# Reading a nanobody interface on a DUF4936 protein

The target is a DUF4936 family protein from a Betaproteobacteria bacterium, possibly just one domain of it.

Target sequence: MNYYVYYKLDPERLGELRPAIEALFKAVEREFGVRGRWMRRRDDPATYMEVYEGIADEAAFEAMLGREGAKLGLPRKVERFVSA

Starting nanobody (VHH): EVQLVESGGGLVQAGGFLRLSCELRGSTSSPYNAAWFRQAPGKEREFVAGMNSVTYYAEFVKGRFTISRDNAKSTVYLQMSSLKPEDTAIYFCARSRIPGLMDDAEDADYWGRGTQVTVSS

Modelled complex:
């Protein structure tokens, strides 16, 4: 399963959020073997995306995403995609 | 197995208030992620209010409704005030396995059967 997590954020929060996102990516890689990517929307630089592709244990990943995501205090949208 | 049981709907006059309740029976990977939707006759089901670590509302709510929860009762509430005839609809509770915003009906994995709210002039 592939997960795409996006939100708008205030650039003034990048200093606090970047370490938190990097810690989340490390936890996901340790537990699920998937390297996360943090991207910014080209045509709307207030919009950011976390990308997690190739998750096998969906229930465990979704539980971690909810638990760790709650610490960020962001209104995060989550989309799930499979290969077409 | 997840079941959602709504209650608290009814007939109320314009300017009145109602408190809707939604009990979660069972468990989900995102136990704090809940939303309310509504559907008027002949219209699409539309987002009203949602919550996870933050609360968020459809623009038509304009501060009139408040979503809240009681984790001990596994229950989510929608406190509705300043009700208008255009708020007349079936109100549905929704839950999702994923923790993200639930501002589109396609985001929901589980639905209640709905509770009728009728606002008379």
């Amino acid at each position: 399963m592939n997960y795409y997590v996006y939100y708008k954020l205030d650039p003034e929060r990048l200093g606090e959020l970047r370490p938190a996102i990097e810690a989340l990516f490390k936890a996901v890689e340790r537990e699920f073997g998937v390297r996360g990517r943090w991207m910014r929307r080209r045509d709307d630089p207030a919009t950011y995306m976390e990308v997690y592709e190739g998750i096998a244990d969906e229930a465990a990943f979704e539980a971690m995403l909810g638990r760790e995501g709650a610490k960020l205090g962001l209104p995060r949208k989550v989309e799930r995609f499979v290969s077409a | 197995e997840v079941q959602l049981v709504e209650s608290g709907g009814g007939l109320v006059q314009a300017g009145g208030f109602l408190r809707l309740s939604c009990e979660l029976r069972g468990s989900t990977s995102s136990p704090y992620n809940a939303a309310w939707f509504r559907q008027a006759p002949g219209k699409e089901r539309e987002f009203v209010a949602g919550m996870n670590s933050v609360t968020y509302y459809a623009e038509f709510v304009k501060g009139r409704f408040t979503i809240s929860r009681d984790n001990a009762k596994s229950t989510v509430y929608l406190q509705m005030s300043s009700l208008k005839p255009e708020d007349t609809a079936i109100y549905f509770c929704a839950r999702s396995r994923i923790p993200g915003l639930m501002d589109d009906a396609e985001d929901a994995d589980y639905w209640g059967r709905g509770t009728q709210v009728t606002v008379s002039s």

The site of interest on the target runs from a helix (E62, A63, G66, R67, A70) through a loop (G73, L74, P75, R76) into a strand (K77, V78, R80). Numbering is sequential along each chain and follows no antibody scheme.

All structures and effects here come from a structure prediction model, so real binding may differ. Each mutant is made from, and compared with, the best design so far, which I call the template.

## 1. P99L, D103L

Leucines replace a proline and an acid in CDR3. The starting nanobody cannot be placed reliably on the target, so its residues have no assignable contacts. The mutant's predicted binding falls short of the template's. Its placement is also uncertain, leaving no structural explanation.

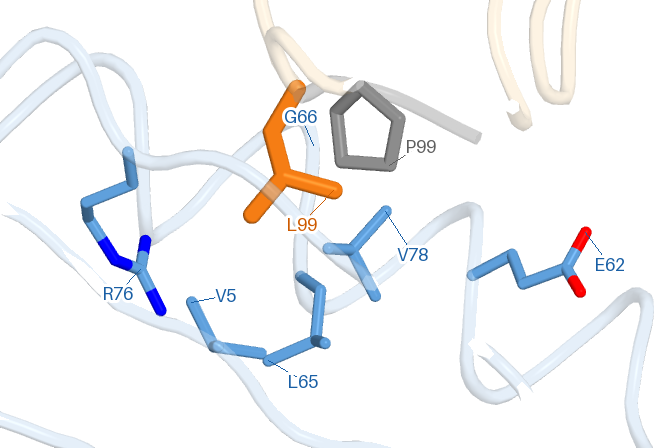
P99L near target E62, L65, G66 and V78, with the old side chain gray, the new one orange and target residues blue. These views use one predicted model apiece and draw its polar contacts as dashes; only those that persist from model to model count as bonds in the text.

## 2. L101W, D107V

CDR3 gains a bulky aromatic ring and trades an acid for valine. The pair is predicted to reduce affinity. No dependable binding mode emerges, and the two effects cannot be separated.

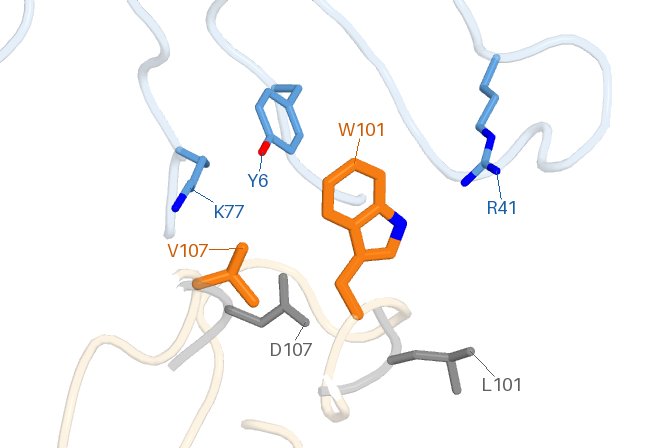
L101W and D107V with target Y6, R41 and K77, the old binder overlaid on the new pose.

## 3. P99R, D104N

Both substitutions make CDR3 more positive. They are expected to leave the nanobody binding less tightly. Arginine can pair with acids, but there is no trustworthy geometry to show it doing so here.

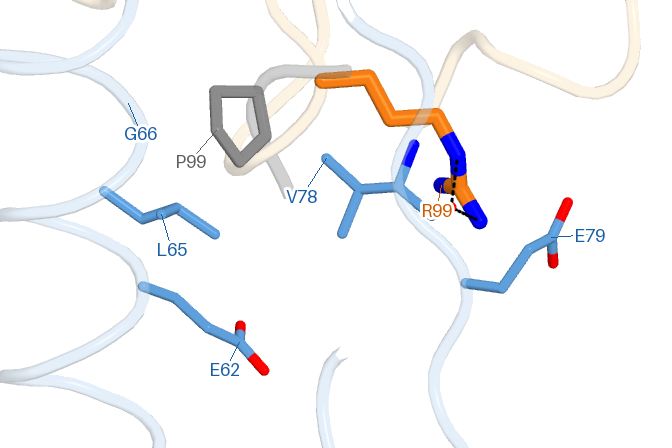
P99R beside target E62, L65, V78 and E79.

## 4. S29N, I98L, G100R, L101F

A polar swap in CDR1 accompanies a reshaped, bulkier CDR3. In the model, the complex forms less readily. The docking remains unresolved, so no single substitution can be blamed.

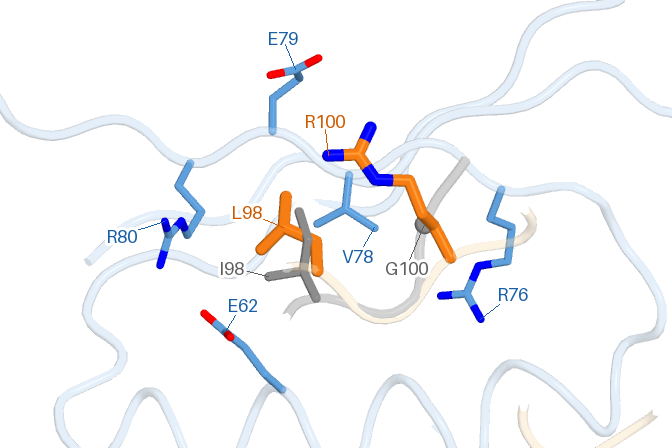
I98L and G100R with target E62, R76, V78 and R80.

## 5. S53V, P99W, D103Q

CDR2 loses a hydroxyl, while CDR3 gains tryptophan and drops a charge. Computed affinity is lower than the template's. The extra hydrophobic surface does not bring a defined interface with it.

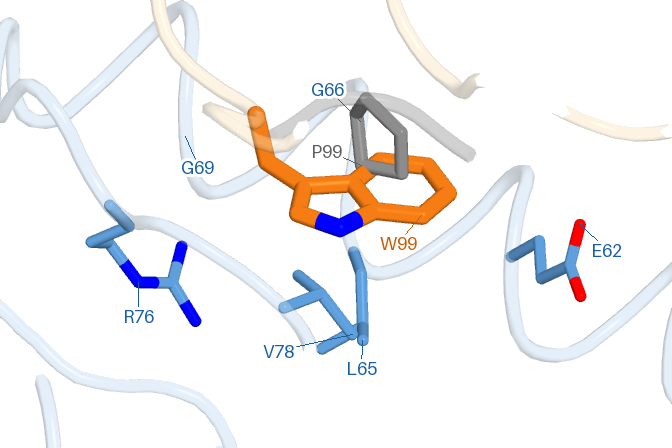
P99W near target L65, G66, G69 and R76.

## 6. V54K, R97L, G100I, D103G

This mutant puts lysine in CDR2, removes two charged side chains from CDR3 and relocates its glycine. Its modelled binding trails the template's. The orientation is too uncertain to say why.

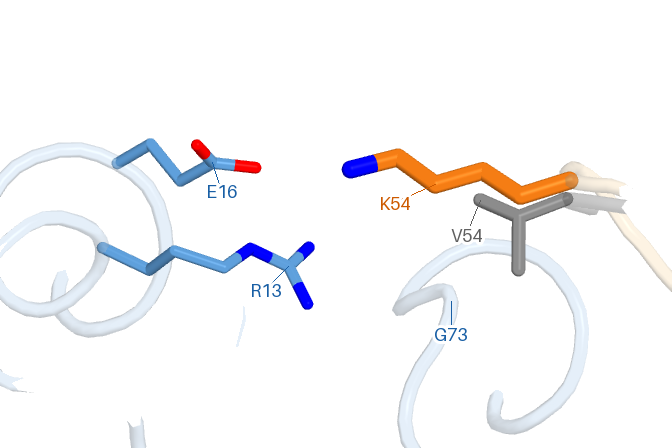
V54K with target R13, E16 and G73, the old binder overlaid on the new pose.

## 7. I98W, D103Q

In CDR3, isoleucine grows to tryptophan and an acid becomes a neutral amide. The prediction classes this as affinity-reducing. Again, there are no reliable contacts to interpret.

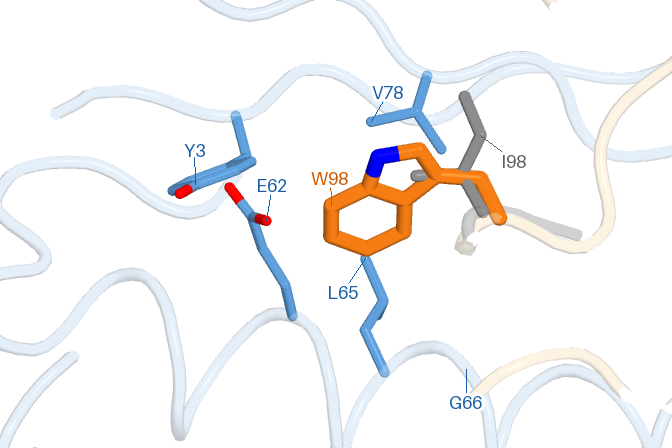
I98W with target Y3, E62, L65 and V78, the old binder overlaid on the new pose.

## 8. V54Q, R97Q, P99L, D104A

CDR2 becomes more polar, and CDR3 gives up its proline and two opposite charges. The expected result is a looser hold on the target. The model settles on no clear arrangement, so the cause stays open.

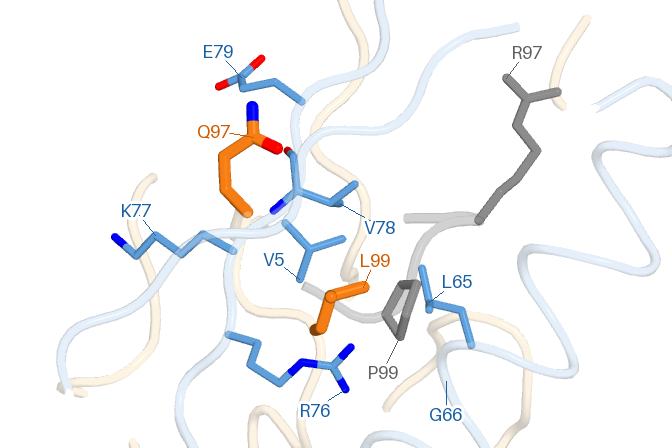
P99L and R97Q near target L65, G66 and R76 through E79.

## 9. P99L, L101W, D107S

CDR3 takes two larger hydrophobic side chains and swaps an acid for serine. The complex is predicted to form less readily. No firm contacts explain this, though the results so far suggest that greasy bulk is not enough.

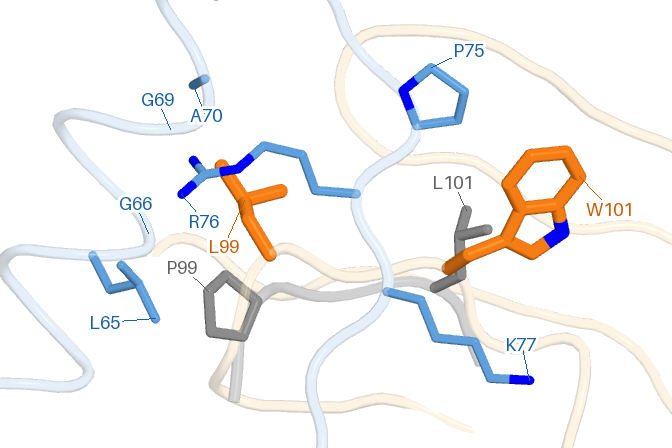
P99L and L101W with target G66, A70, P75 and K77.

## 10. N52A, L101V

One side chain shrinks in CDR2 and another in CDR3, neither with an established target partner. Predicted affinity is far higher than the template's, and this mutant becomes the new template.

The nanobody now has a defined position. Its V101 rests against target P75, R76 and K77 and makes a backbone-to-backbone hydrogen bond with R76. Beta-branched valine favors an extended backbone, which plausibly suits pairing at the start of the target's strand. Binder A52 makes no consistent contact but could help indirectly, so the credit belongs to the pair.

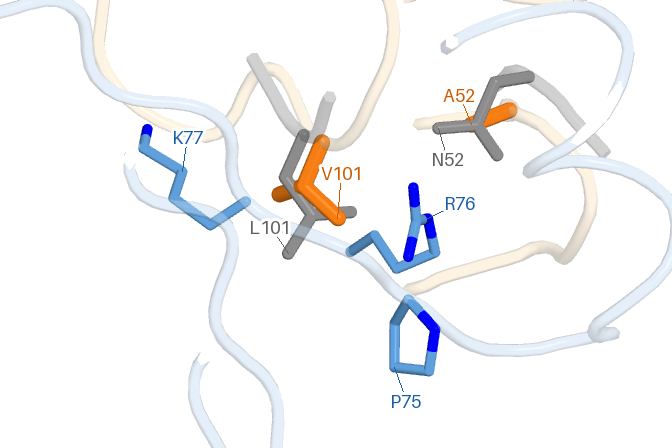
L101V and N52A, with target P75, R76 and K77.

## 11. V54S, V101I, D107R

In the template, V54 lies against target G73 and P75, V101 holds P75 through K77, and D107 forms a salt bridge with K77. The mutant's predicted binding falls far below the template's.

The defined pose disappears. Serine offers less nonpolar surface, isoleucine may crowd the valine's niche, and arginine would bring a positive charge toward target K77. Any of these could contribute.

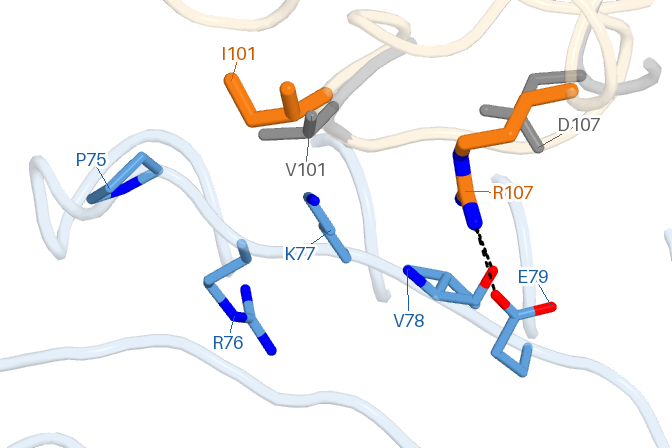
V101I and D107R beside target P75 through E79.

## 12. P31N, T55P, P99M, G100T

Binder P31 (CDR1) and T55 (CDR2) have no lasting target contacts. In CDR3, P99 sits against target E62, L65 and G66, while G100 only grazes R76 and V78. The set is predicted to be strongly affinity-enhancing, and all four substitutions enter the template.

T100 now packs against target V78 and hydrogen-bonds to its backbone, while M99 keeps only the G66 contact. N31 and P55 make no steady contact. Elsewhere, binder Y56 gains packing with target P75, and I98 loses its packing with R80. Threonine offers both a hydroxyl and a methyl, so a better grip on the strand is an attractive explanation, but no mutant isolates it.

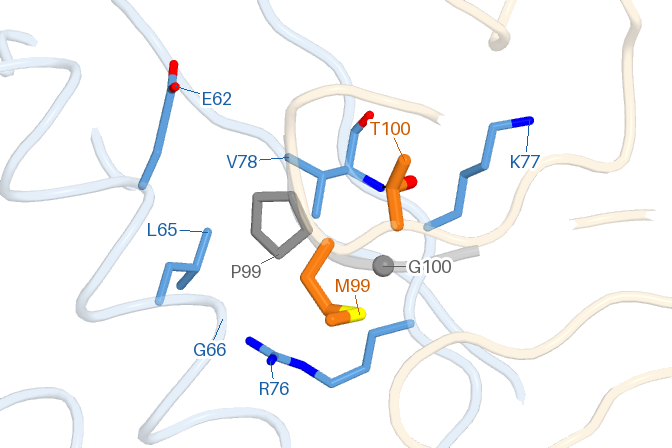
P99M and G100T with target E62, G66, R76 and V78.

## 13. V54A, T100F, V101I, D103E

Binder V54 covers target G73, L74 and P75, T100 and V101 hold P75 through V78, and D103 forms a salt bridge with K77. These substitutions are expected to leave binding much weaker.

The mutant no longer docks convincingly. Phenylalanine lacks threonine's hydroxyl and needs much more room, while alanine would cover less of the loop. Even the conservative V101I and D103E add length that a close fit may not tolerate.

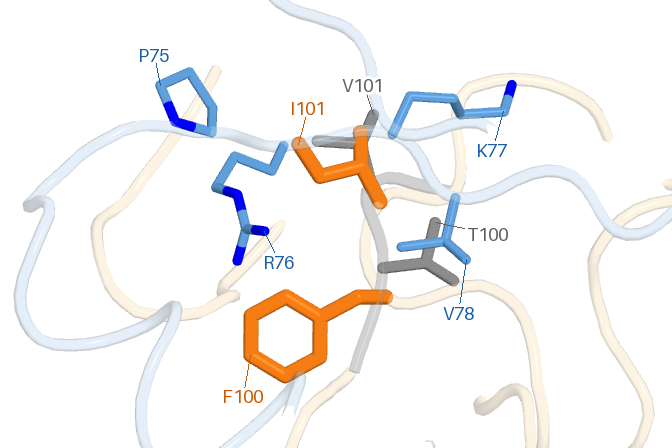
T100F and V101I with target P75 through V78, the mutant overlaid on the template's pose.

## 14. Y56R, I98M, V101A

Binder Y56 leans on target P75, I98 contacts E62 and V78, and V101 spans P75 through K77. With these substitutions, the modelled complex forms far less readily.

No reliable placement survives. Lost packing is a reasonable guess: aromatic rings sit well against proline, alanine fills less space than valine, and methionine is floppier than isoleucine.

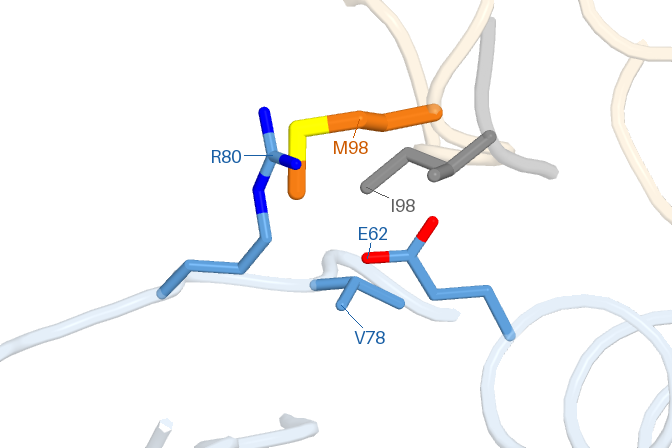
I98M with target E62, V78 and R80, the mutant overlaid on the template's pose.

## 15. S53T, V54I

Each substitution adds one carbon in CDR2, where S53 touches target A70 and V54 touches G73, L74 and P75. Computed affinity is far lower than the template's.

This time the pose stays defined. T53 still meets A70, and I54 keeps L74 and P75 but loses G73. That modest change does not fully explain so large a drop. CDR2 may fit too closely here to accept extra bulk at one or both positions.

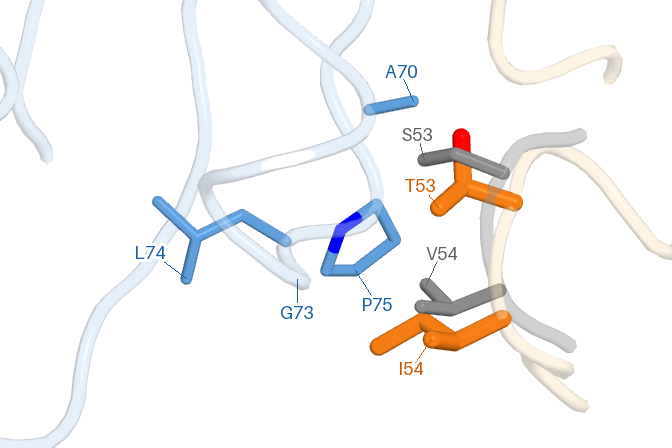
V54I and S53T with target A70, G73, L74 and P75.

## 16. S53M, Y56L, D103Y

Binder S53 and Y56 contact target A70 and P75 respectively, and D103 pairs with K77. In the prediction, the mutant underperforms the template by a wide margin.

Its position becomes uncertain. Methionine may be too long beside the helix, leucine gives up the aromatic face, and neutral tyrosine cannot replace a salt bridge.

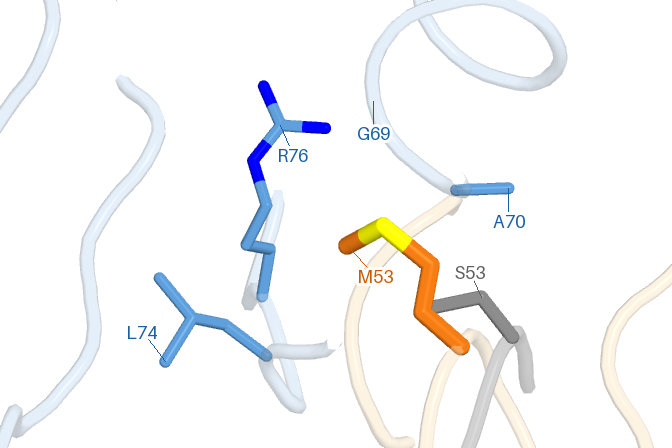
S53M with target G69, A70, L74 and R76, the mutant overlaid on the template's pose.

## 17. N33G, A34V, D104K

None of these residues, N33 and A34 in CDR1 or D104 in CDR3, consistently touches the target. The combination is predicted to enhance affinity and becomes the template.

The new residues make no steady contact either. However, binder N31 now hydrogen-bonds to the backbone of target A63 and rests on G66, and binder D107 is no longer close to the like-charged target E79. The benefit is probably indirect, through adjusted loop shapes, and cannot be assigned to one substitution.

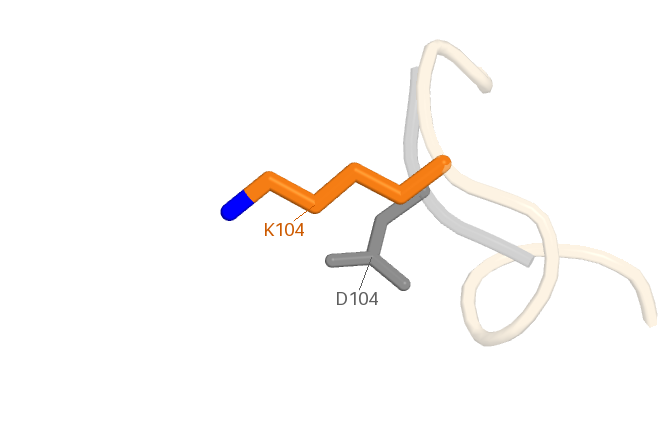
D104K, with no target residue close enough to be drawn.

## 18. V54A, R97K, D103Q

Binder V54 covers the target loop, R97 sits near the similarly positive target R80, and D103 pairs with K77. The mutant is expected to bind far less tightly.

The model loses track of the interface. Lysine keeps the potentially repulsive charge, while the other substitutions trim a packing side chain and neutralize a salt-bridging one. Those losses seem the likelier causes.

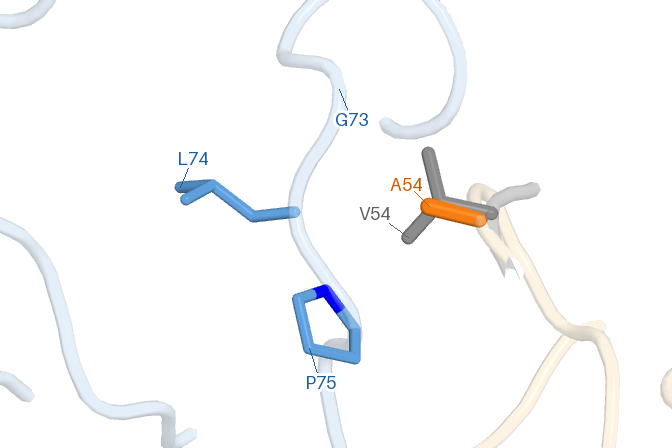
V54A with target G73, L74 and P75, the mutant overlaid on the template's pose.

## 19. V54R, R97K, I98D, D107L

Besides V54 on the target loop and R97 near R80, this changes I98, which contacts target E62 and V78, and D107, another partner of K77. The complex is predicted to form much less readily.

There is no credible pose to inspect. Charges replace two hydrophobic packing residues, with D98 potentially facing the acidic target E62, and leucine cannot pair with K77. These liabilities may well add up.

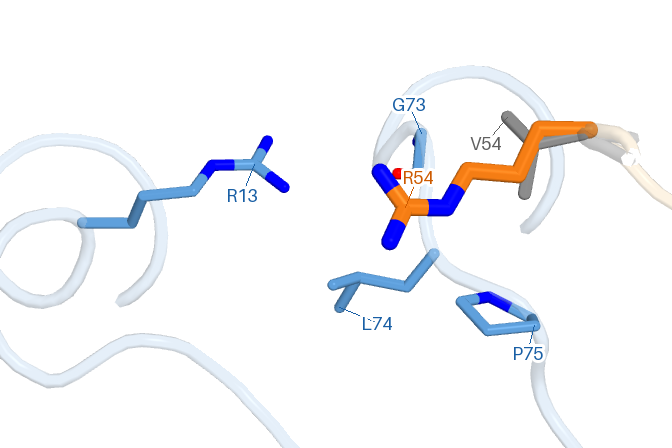
V54R with target R13, G73, L74 and P75, the mutant overlaid on the template's pose.

## What this target wants

The best design is mutant 17, carrying P31N, N33G, A34V, N52A, T55P, P99M, G100T, L101V and D104K. Its predicted binding is far better than the starting nanobody's, and its interface is modelled with confidence.

Final sequence: EVQLVESGGGLVQAGGFLRLSCELRGSTSSNYGVAWFRQAPGKEREFVAGMASVPYYAEFVKGRFTISRDNAKSTVYLQMSSLKPEDTAIYFCARSRIMTVMDKAEDADYWGRGTQVTVSS

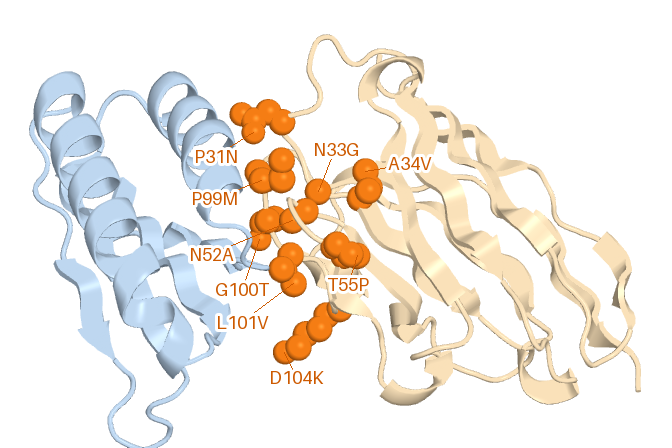
The final complex, with the target pale blue, the binder pale orange and side chains that differ from the start as orange spheres.

The predictions favor compact, beta-branched CDR3 residues along target P75 through V78: V101 pairs with the R76 backbone, and T100 hydrogen-bonds to the V78 backbone. Hydrophobic I98 spans target E62 and V78, while M99 and the polar N31 of CDR1 meet the helix.

In CDR2, they favor a small polar S53, which in the final model touches target A70 and hydrogen-bonds to the L74 backbone, a valine-sized residue at 54 against G73 through P75, and aromatic Y56 on P75. They also favor acids at binder positions 103 and 107, both paired with target K77. Binder R97 remains near target R80, and whether removing that charge would help this interface is untested.

The predictions argue against enlarging 53 and 54 together, resizing V54 or V101, putting a bulky ring at 100, adding charges at packing positions, or removing K77's acidic partners. Each warning comes from combined substitutions, so the most defensible guide is the overall pattern: close-fitting side chains, backbone hydrogen bonds and negative charge beside target K77.